# Mutating an antibody Fv against carboxymuconolactone decarboxylase

The antibody covered a mostly helical surface of carboxymuconolactone decarboxylase. Its light chain lay across helices bearing both charged and hydrophobic side chains, while its heavy chain reached the adjoining loops and their exposed backbone. All structures and changes in binding described here were computed, not measured.

Target sequence: MDAKVDAYKEGMAQMGNELPRVTEAYHAFTGECFADGALNAKQKQLIALGIGLFANNEICTLYHVEEAISSGASDQEIMETAAVAAALGGGHAMSQGVTRLRQALHGKKQIQ

Starting Fv: VH: QVQLQESGPGLVKPSETLSLTCTVSGFSISDDNWHWVRQAPGKGLEWLGVIFSDGKTHYNTPFTSRLTISVDTSKNQFSLKLSSVTAADTAVYYCARILNYAFAHWGQGTLVTVSS VL: EIVLTQSPDFQSVTPKEKVTITCRASQSIIYKLHWYQQKPDQSPKLLIKHAHTLASGIPSRFSGSGSGTDFTLTINSLEAEDAATYYCQQRRTLLYTFGQGTKLEIK

Predicted complex (target, then binder):
């Protein structure tokens, strides 16, 4: 598996030695976030993968693709998740253009 | 709720194929992933493999050449076939389901003895 | 490959006692360790998931602790029905492994 994810896991073990109460609280919180519920584990891991891709966080991306695969995600489901993240990248700019920019343009127009 | 029940012959001759079926009740088999785990008498638990909802399988390393897991969606069942068995394959065989990353649902287990 | 080593292999215990079982992973699994109870001639039963969280219906006398490589299952006031074999379990990259088991017997 990816050496960067393994380094992250070792770092978390060291953090557990340094700040045990913080680490325990963090893992309890994330454990509940990723628990099966209305969305199952596979769906939650794919959501996390999409967020990691959009945020450009390599460790998060590699960690959650591994978790998605282990939860039964197909190659197609993983690539569709990437497509959703890409769409949001585009929508990030477009949504501002069609709202905030239009408001600025209206503020410069004279009534005629 | 979800219930799992193993069925199949309790006695298999050496070199033949061990074949078991797990019947799933209370849940659609196509909506989840399904596991086989075994336990030799007096020994610990050993994970054998998984079949995912899309039909892909993954097997524990020692079993890659001998193990086949398959699904019959029309009967809501999944199956295990283990070829070329020896006395070392004598065990209680469990089907199991992971929920929230842990094996939350187990069948009753069925003992399979490999003997002449 | 991650190896889970439990300690002790066997322990003879007295009712009402506090009992501690340990599980050591050969490399960090962060918090992704689960505990199971297996009574004679029964299938395993999930006790604790993700090192700390009790499974549904499990009595509060059971608790789990630890992270990284060292994990502990505690039974705070042992009852006779707790005589069983206990297993820890983890998954890494589609490989599920169990500890060798710890057997508790009542004195």
């Amino acid at each position: 598996m990816d050496a960067k994810v393994d380094a992250y896991k070792e770092g978390m073990a060291q953090m557990g030695n340094e700040l045990p109460r913080v680490t325990e609280a963090y893992h309890a919180f994330t454990g509940e976030c990723f628990a099966d519920g209305a969305l199952n584990a596979k769906q939650k891991q794919l959501i996390a993968l999409g967020i990691g891709l959009f945020a450009n966080n390599e460790i998060c991306t590699l960690y959650h693709v591994e978790e998605a695969i282990s939860s039964g995600a197909s190659d197609q489901e993983i690539m569709e998740t990437a497509a959703v993240a890409a769409a949001l990248g585009g929508g990030h700019a477009m949504s501002q253009g069609v709202t905030r920019l239009r408001q600025a343009l209206h503020g410069k127009k004279q009534i005629q | 709720q979800v219930q799992l029940q193993e069925s199949g012959p309790g006695l298999v001759k050496p070199s033949e194929t061990l074949s078991l079926t797990c019947t799933v009740s209370g849940f659609s088999i196509s909506d989840d992933n399904w596991h086989w785990v075994r336990q030799a008498p007096g020994k610990g638990l050993e994970w054998l493999g998984v079949i995912f909802s899309d039909g892909k399988t993954h097997y524990n390393t020692p079993f890659t050449s001998r193990l086949t897991i398959s699904v019959d969606t029309s009967k809501n069942q999944f199956s295990l076939k283990l070829s070329s068995v020896t006395a070392a394959d004598t065990a209680v065989y469990y089907c199991a389901r992971i929920l929230n990353y842990a094996f939350a649902h187990w069948g009753q287990g069925t003992l399979v003895t490999v003997s002449s | 490959e991650i190896v889970l080593t439990q300690s002790p292999d066997f322990q003879s215990v007295t009712p009402k006692e506090k009992v501690t079982i340990t599980c050591r992973a050969s490399q960090s699994i962060i918090y992704k360790l689960h505990w199971y109870q297996q009574k004679p001639d029964q299938s395993p039963k999930l006790l604790i998931k993700h090192a700390h969280t009790l499974a549904s219906g499990i009595p509060s006398r059971f608790s789990g602790s630890g992270s990284g490589t060292d994990f502990t299952l505690t039974i705070n006031s042992l009852e006779a029905e707790d005589a069983a074999t206990y297993y820890c379990q983890q998954r890494r990259t589609l490989l599920y492994t169990f500890g060798q088991g710890t057997k508790l017997e009542i004195k």

Numbering is sequential along each chain, and antibody residues are marked heavy or light. Each variant was made from and compared with the template, the best design up to that point.

## Light Y31L

Light Y31L ranked far lower than the starting template. Light Tyr31, in CDR-L1, had rested against target His27, and the leucine variant could not be placed reliably. Leucine may have fitted that surface poorly.

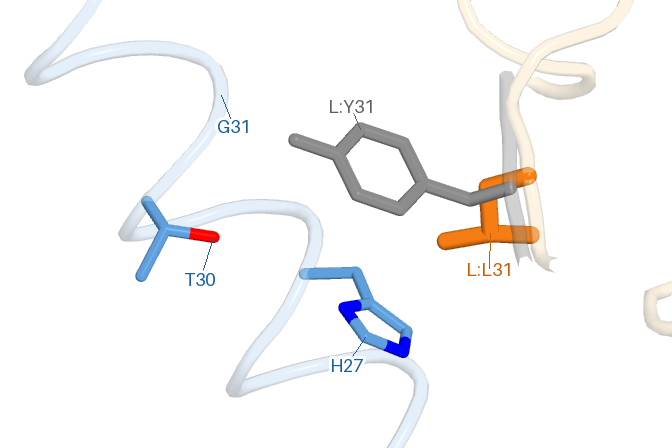
Light Y31L is shown near target His27, Thr30 and Gly31, with the old side chain gray, the new one orange and target residues blue. The close-ups each come from a single predicted structure, whose polar contacts are dashed; some don't hold up in repeat predictions, and the text doesn't count them.

## Heavy Y101A, light K32L and R92Y

Heavy Y101A with light K32L and R92Y gave a much poorer predicted binder. Heavy Tyr101, in CDR-H3, had packed against target Phe34 and Ala41 and hydrogen-bonded to Gln45. Light Lys32 had bonded to target Tyr63 and Glu67, and light Arg92 had paired with target Asp6. No dependable pose emerged, and the losses could not be weighed separately.

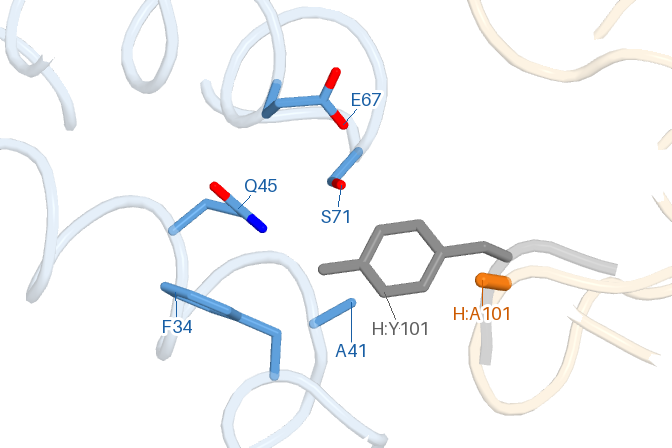
Heavy Y101A is overlaid on the template pose beside target Phe34, Ala41 and Gln45.

## Light Y31T, T53D and L94D

Light Y31T, T53D and L94D came out far behind in the prediction, with the pose unresolved. Light Tyr31 lost its ring, while light Thr53 had only grazed target Glu32. Light Leu94, in CDR-L3, had covered target Ile69 and Ser70, where burying a charge might be costly.

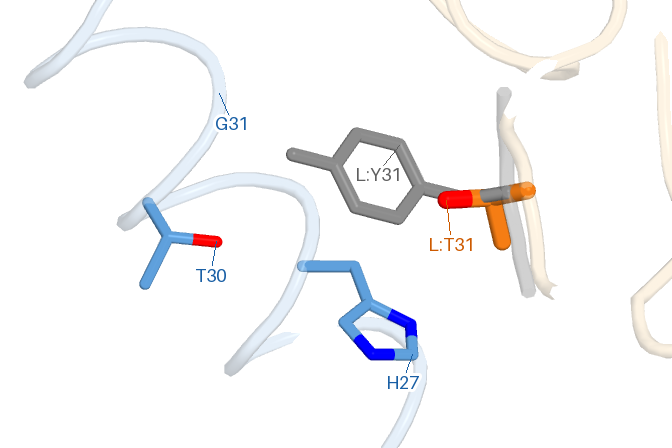
Light Y31T is overlaid on the template pose near target His27, Thr30 and Gly31.

## Light R91Y

Light R91Y alone was predicted to destabilize the complex severely. Light Arg91, in CDR-L3, had formed a salt bridge with target Glu67 and a hydrogen bond with Ser70. The variant found no convincing pose, plausibly because tyrosine cannot supply that charge.

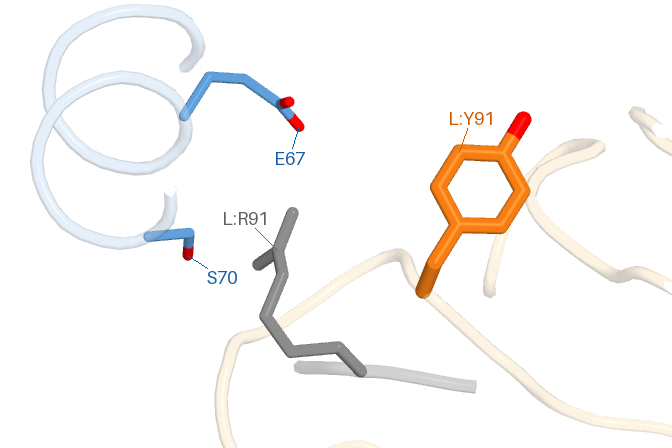
Light R91Y appears with target Glu67 and Ser70.

## Heavy K56R

Heavy K56R ranked higher and became the template. In CDR-H2, the lysine had merely brushed target Asp75. Arginine hydrogen-bonded to the backbone of target Gly72 and Ala73 and lay against Ser74. Its broad guanidinium group probably suited this loop because it can reach neighboring carbonyls together.

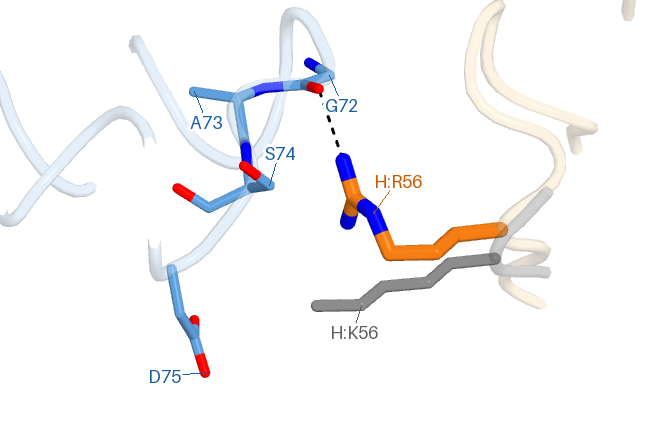
Heavy K56R is shown with target Gly72, Ala73, Ser74 and Asp75.

## Heavy F52H and N100Y, light K32L

Combining heavy F52H and N100Y with light K32L lowered the ranking sharply. Heavy Phe52 had covered target Gly72, heavy Asn100 had hydrogen-bonded to target Asp36, and light Lys32 had engaged target Tyr63 and Glu67. The new pose was uncertain, and no single mutation could be blamed.

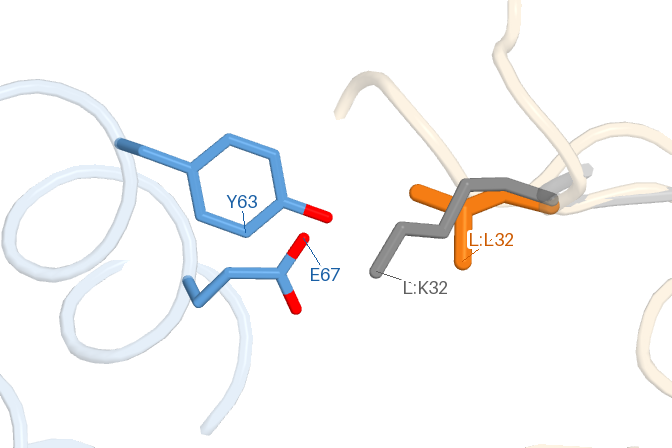
Light K32L is overlaid on the template pose beside target Tyr63 and Glu67.

## Light R91G, R92Y and L94F

The light R91G, R92Y and L94F variant was a poorer predicted binder. It gave up salt bridges to target Glu67 and Glu66 and put a larger side chain where leucine had met target Ser70. Lost charge pairing may have contributed, though there was no trustworthy pose to inspect.

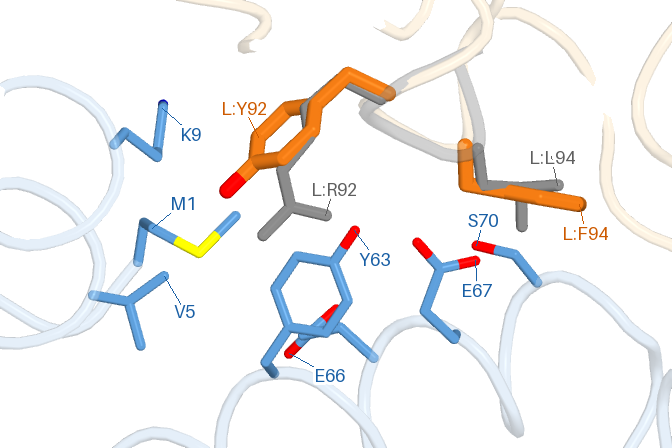
Light R92Y and L94F appear near target Lys9, Glu66, Glu67 and Ser70.

## Heavy N100M

Heavy N100M fell far behind in the prediction. The asparagine had sat close to target Asp36, sharing hydrogen bonds that involved both backbones. Methionine left the pose undefined, suggesting that a long nonpolar side chain did not suit this close polar contact.

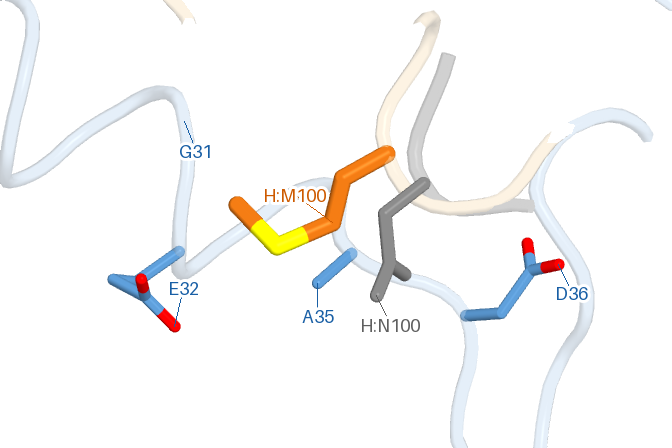
Heavy N100M is shown beside target Ala35 and Asp36.

## Heavy S53T, light Y31I and H52V

Heavy S53T with light Y31I and H52V ranked level with the template and was not kept. Heavy Thr53, like the serine, skimmed target Lys42, and light Val52 lost the histidine's contact with target Glu24. Light Ile31 preserved the packing against target His27. The contacts did not explain why isoleucine was tolerated here when leucine alone had not been.

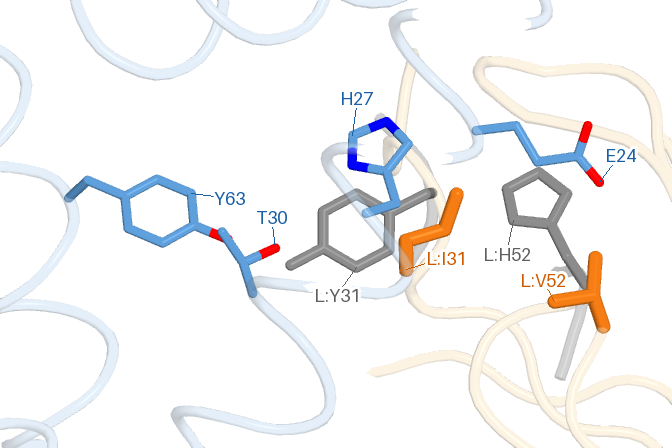
Light Y31I and H52V appear with target Glu24 and His27.

## Heavy N33Y, light Y31F and L94T

Together, heavy N33Y, light Y31F and light L94T were predicted to destabilize the complex greatly. Heavy Asn33, in CDR-H1, had hydrogen-bonded to the backbone of target Ser71, where tyrosine might be too bulky. However, the light residues facing target His27 and Ser70 also changed, and no reliable model distinguished these effects.

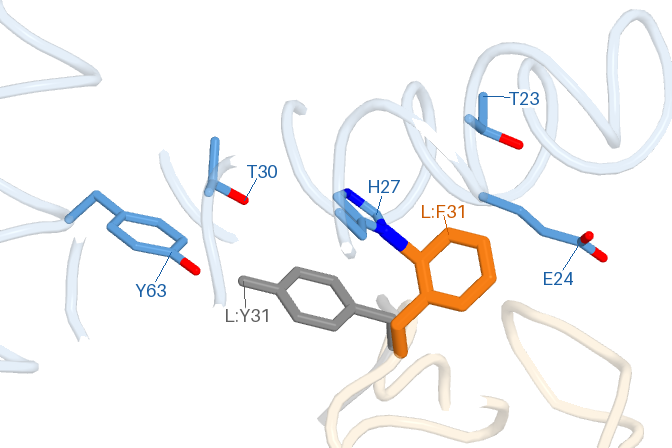
Light Y31F is shown near target Glu24, His27 and Thr30.

## Light T93D

Light T93D left the ranking essentially unchanged, so the template stood. Threonine had scarcely reached target Glu66, and aspartate made no lasting contact, consistent with a peripheral position.

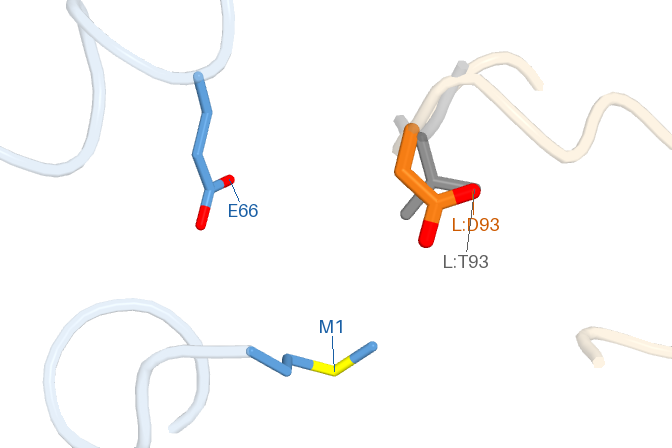
Light T93D appears with target Met1 and Glu66.

## Heavy Y101M, light R91H

Pairing heavy Y101M with light R91H produced a far poorer predicted binder, with no settled pose. Methionine lacks the hydroxyl with which heavy Tyr101 had bonded to target Gln45 and the Phe34 backbone. Histidine, shorter and mostly neutral, was unlikely to replace the salt bridge from light Arg91 to target Glu67.

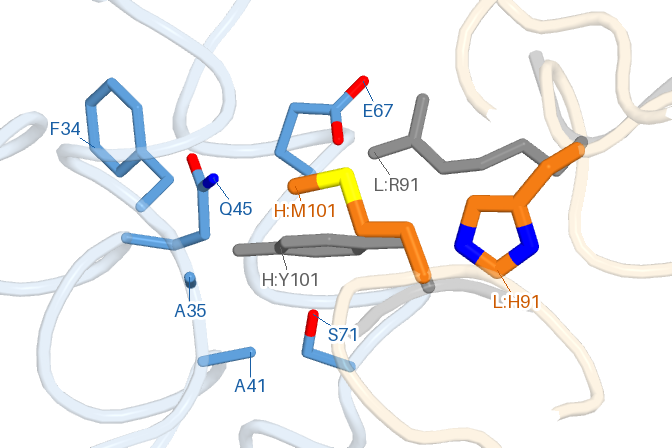
Heavy Y101M and light R91H are shown with target Phe34, Ala41, Gln45 and Glu67.

## Light Q27W

Light Q27W came out about even in the prediction and was not carried forward. Neither side chain at this CDR-L1 position engaged the target steadily. Elsewhere, light chain contacts with target Lys9 and Tyr8 were lost, and packing against Gly16 appeared.

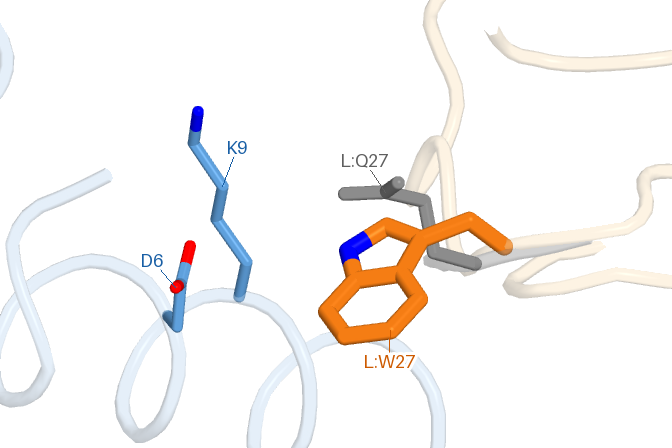
Light Q27W appears near target Asp6 and Lys9.

## Light I30L and R92M

Light I30L with R92M made a better predicted binder, and both entered the template. Light Leu30 kept the packing against target Lys9 and Met12 and reached Tyr63 in place of Tyr8. Light Met92 stayed against target Lys9 without arginine's like charge, though the salt bridge to Glu66 was lost. Relieved repulsion was a plausible cause, but the pair was tested together.

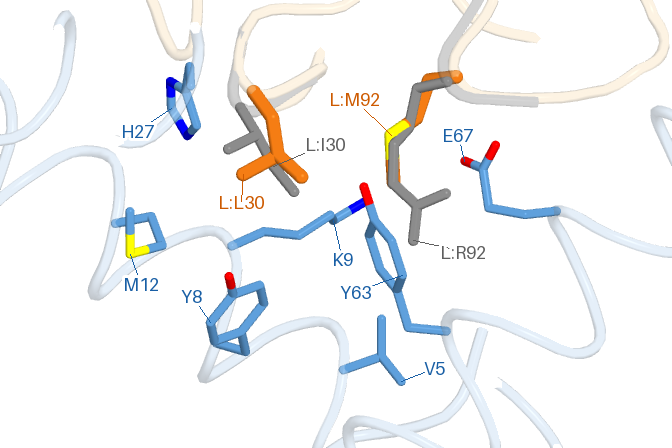
Light I30L and R92M are shown with target Tyr8, Lys9, Met12 and Tyr63.

## Heavy L99Y, light H52S and Y96R

With heavy L99Y, light H52S and light Y96R, the ranking hardly moved and the template stayed. Heavy Tyr99 leaned on target Asp36 as leucine had. Light Ser52 let go of target Glu24, and light Arg96, like the tyrosine, only grazed target Ser70.

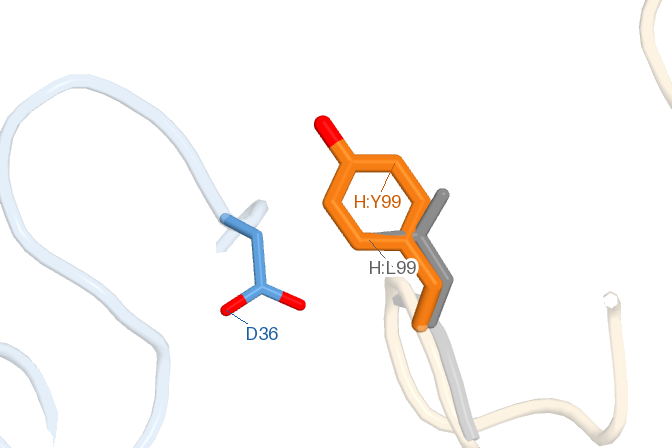
Heavy L99Y appears beside target Asp36.

## Heavy L99R and N100S, light M92D

Heavy L99R and N100S with light M92D were predicted to stabilize the complex, and all were carried forward. Heavy Arg99 still lay against target Asp36, while the compact heavy Ser100 kept the hydrogen bonds there and added packing against target Ala35. Light Asp92 formed a salt bridge with target Lys9, although light Lys32 now also lay near that positive charge. Both charge pairing and a snugger loop fit may have helped.

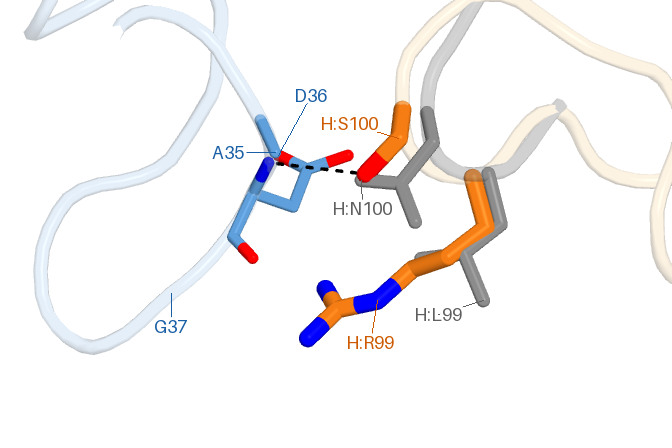
Heavy N100S and L99R are shown with target Ala35, Asp36 and Gly37.

## Light L30I

The reversion light L30I ranked about the same, and leucine was retained. Isoleucine touched target Lys9, Met12 and Tyr63, losing only Tyr8. This suggested that the earlier paired gain owed more to light R92M.

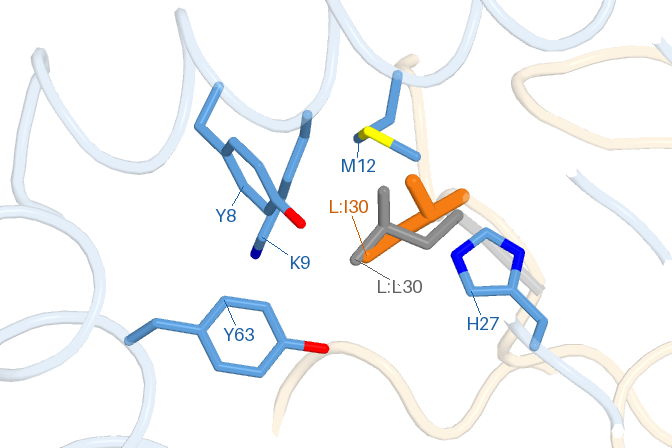
Light L30I appears with target Tyr8, Lys9, Met12 and Tyr63.

## Heavy Y101N, light L30F and H52S

Heavy Y101N with light L30F and H52S ranked far lower. Heavy Asn101 lost the tyrosine's contacts with target Phe34, Ala41 and Gln45, and only brushed Glu67. Light Phe30 kept its packing and added target His27, while light Ser52 lost target Glu24. A hydrogen bond from heavy Ser100 and the light Asp92 salt bridge also disappeared. Removing the tyrosine seemed the likeliest cause, though it was not isolated.

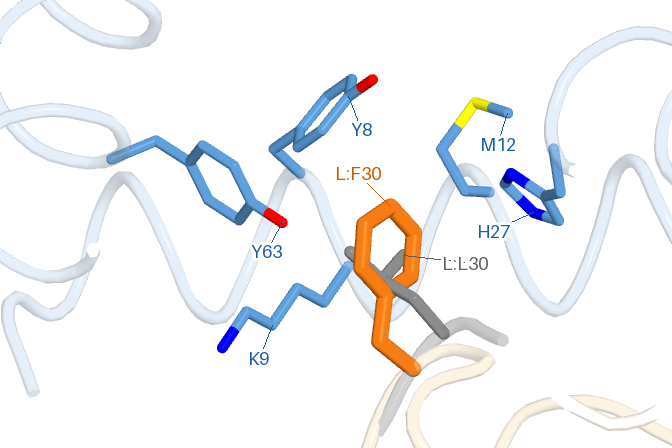
Light L30F is shown among target Tyr8, Lys9, Met12, His27 and Tyr63.

## What the target favored

The best design carried heavy K56R, L99R and N100S with light I30L and R92D. It ranked far higher than the start, and its interface was predicted with moderate confidence.

Final Fv: VH: QVQLQESGPGLVKPSETLSLTCTVSGFSISDDNWHWVRQAPGKGLEWLGVIFSDGRTHYNTPFTSRLTISVDTSKNQFSLKLSSVTAADTAVYYCARIRSYAFAHWGQGTLVTVSS VL: EIVLTQSPDFQSVTPKEKVTITCRASQSILYKLHWYQQKPDQSPKLLIKHAHTLASGIPSRFSGSGSGTDFTLTINSLEAEDAATYYCQQRDTLLYTFGQGTKLEIK

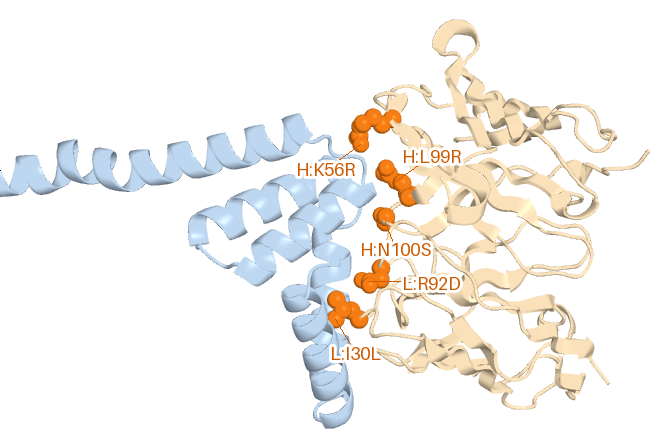
The final complex is shown with the target pale blue, the binder pale orange and side chains differing from the start as orange spheres.

On the heavy chain, the predictions favored hydrogen bonding to the target's loop backbone: arginine at 56 by target Gly72, and a small polar residue at 100 by target Asp36. Heavy Tyr101 supplied both packing and hydrogen bonds, while heavy Asn33 and Phe52 met target Ser71 and Gly72. Variants replacing these residues fell far behind, though always with other mutations present.

On the light chain, they favored matched charges, with Arg91 and Lys32 facing target Glu67 and a neutral or acidic residue at 92 facing target Lys9. Leucine and isoleucine served about equally at light 30, and tyrosine remained the safest choice at light 31. Changes at light 27 and 93 made little difference. The clearest things to avoid, each tested alone, were leucine at light 31, tyrosine at light 91 and methionine at heavy 100.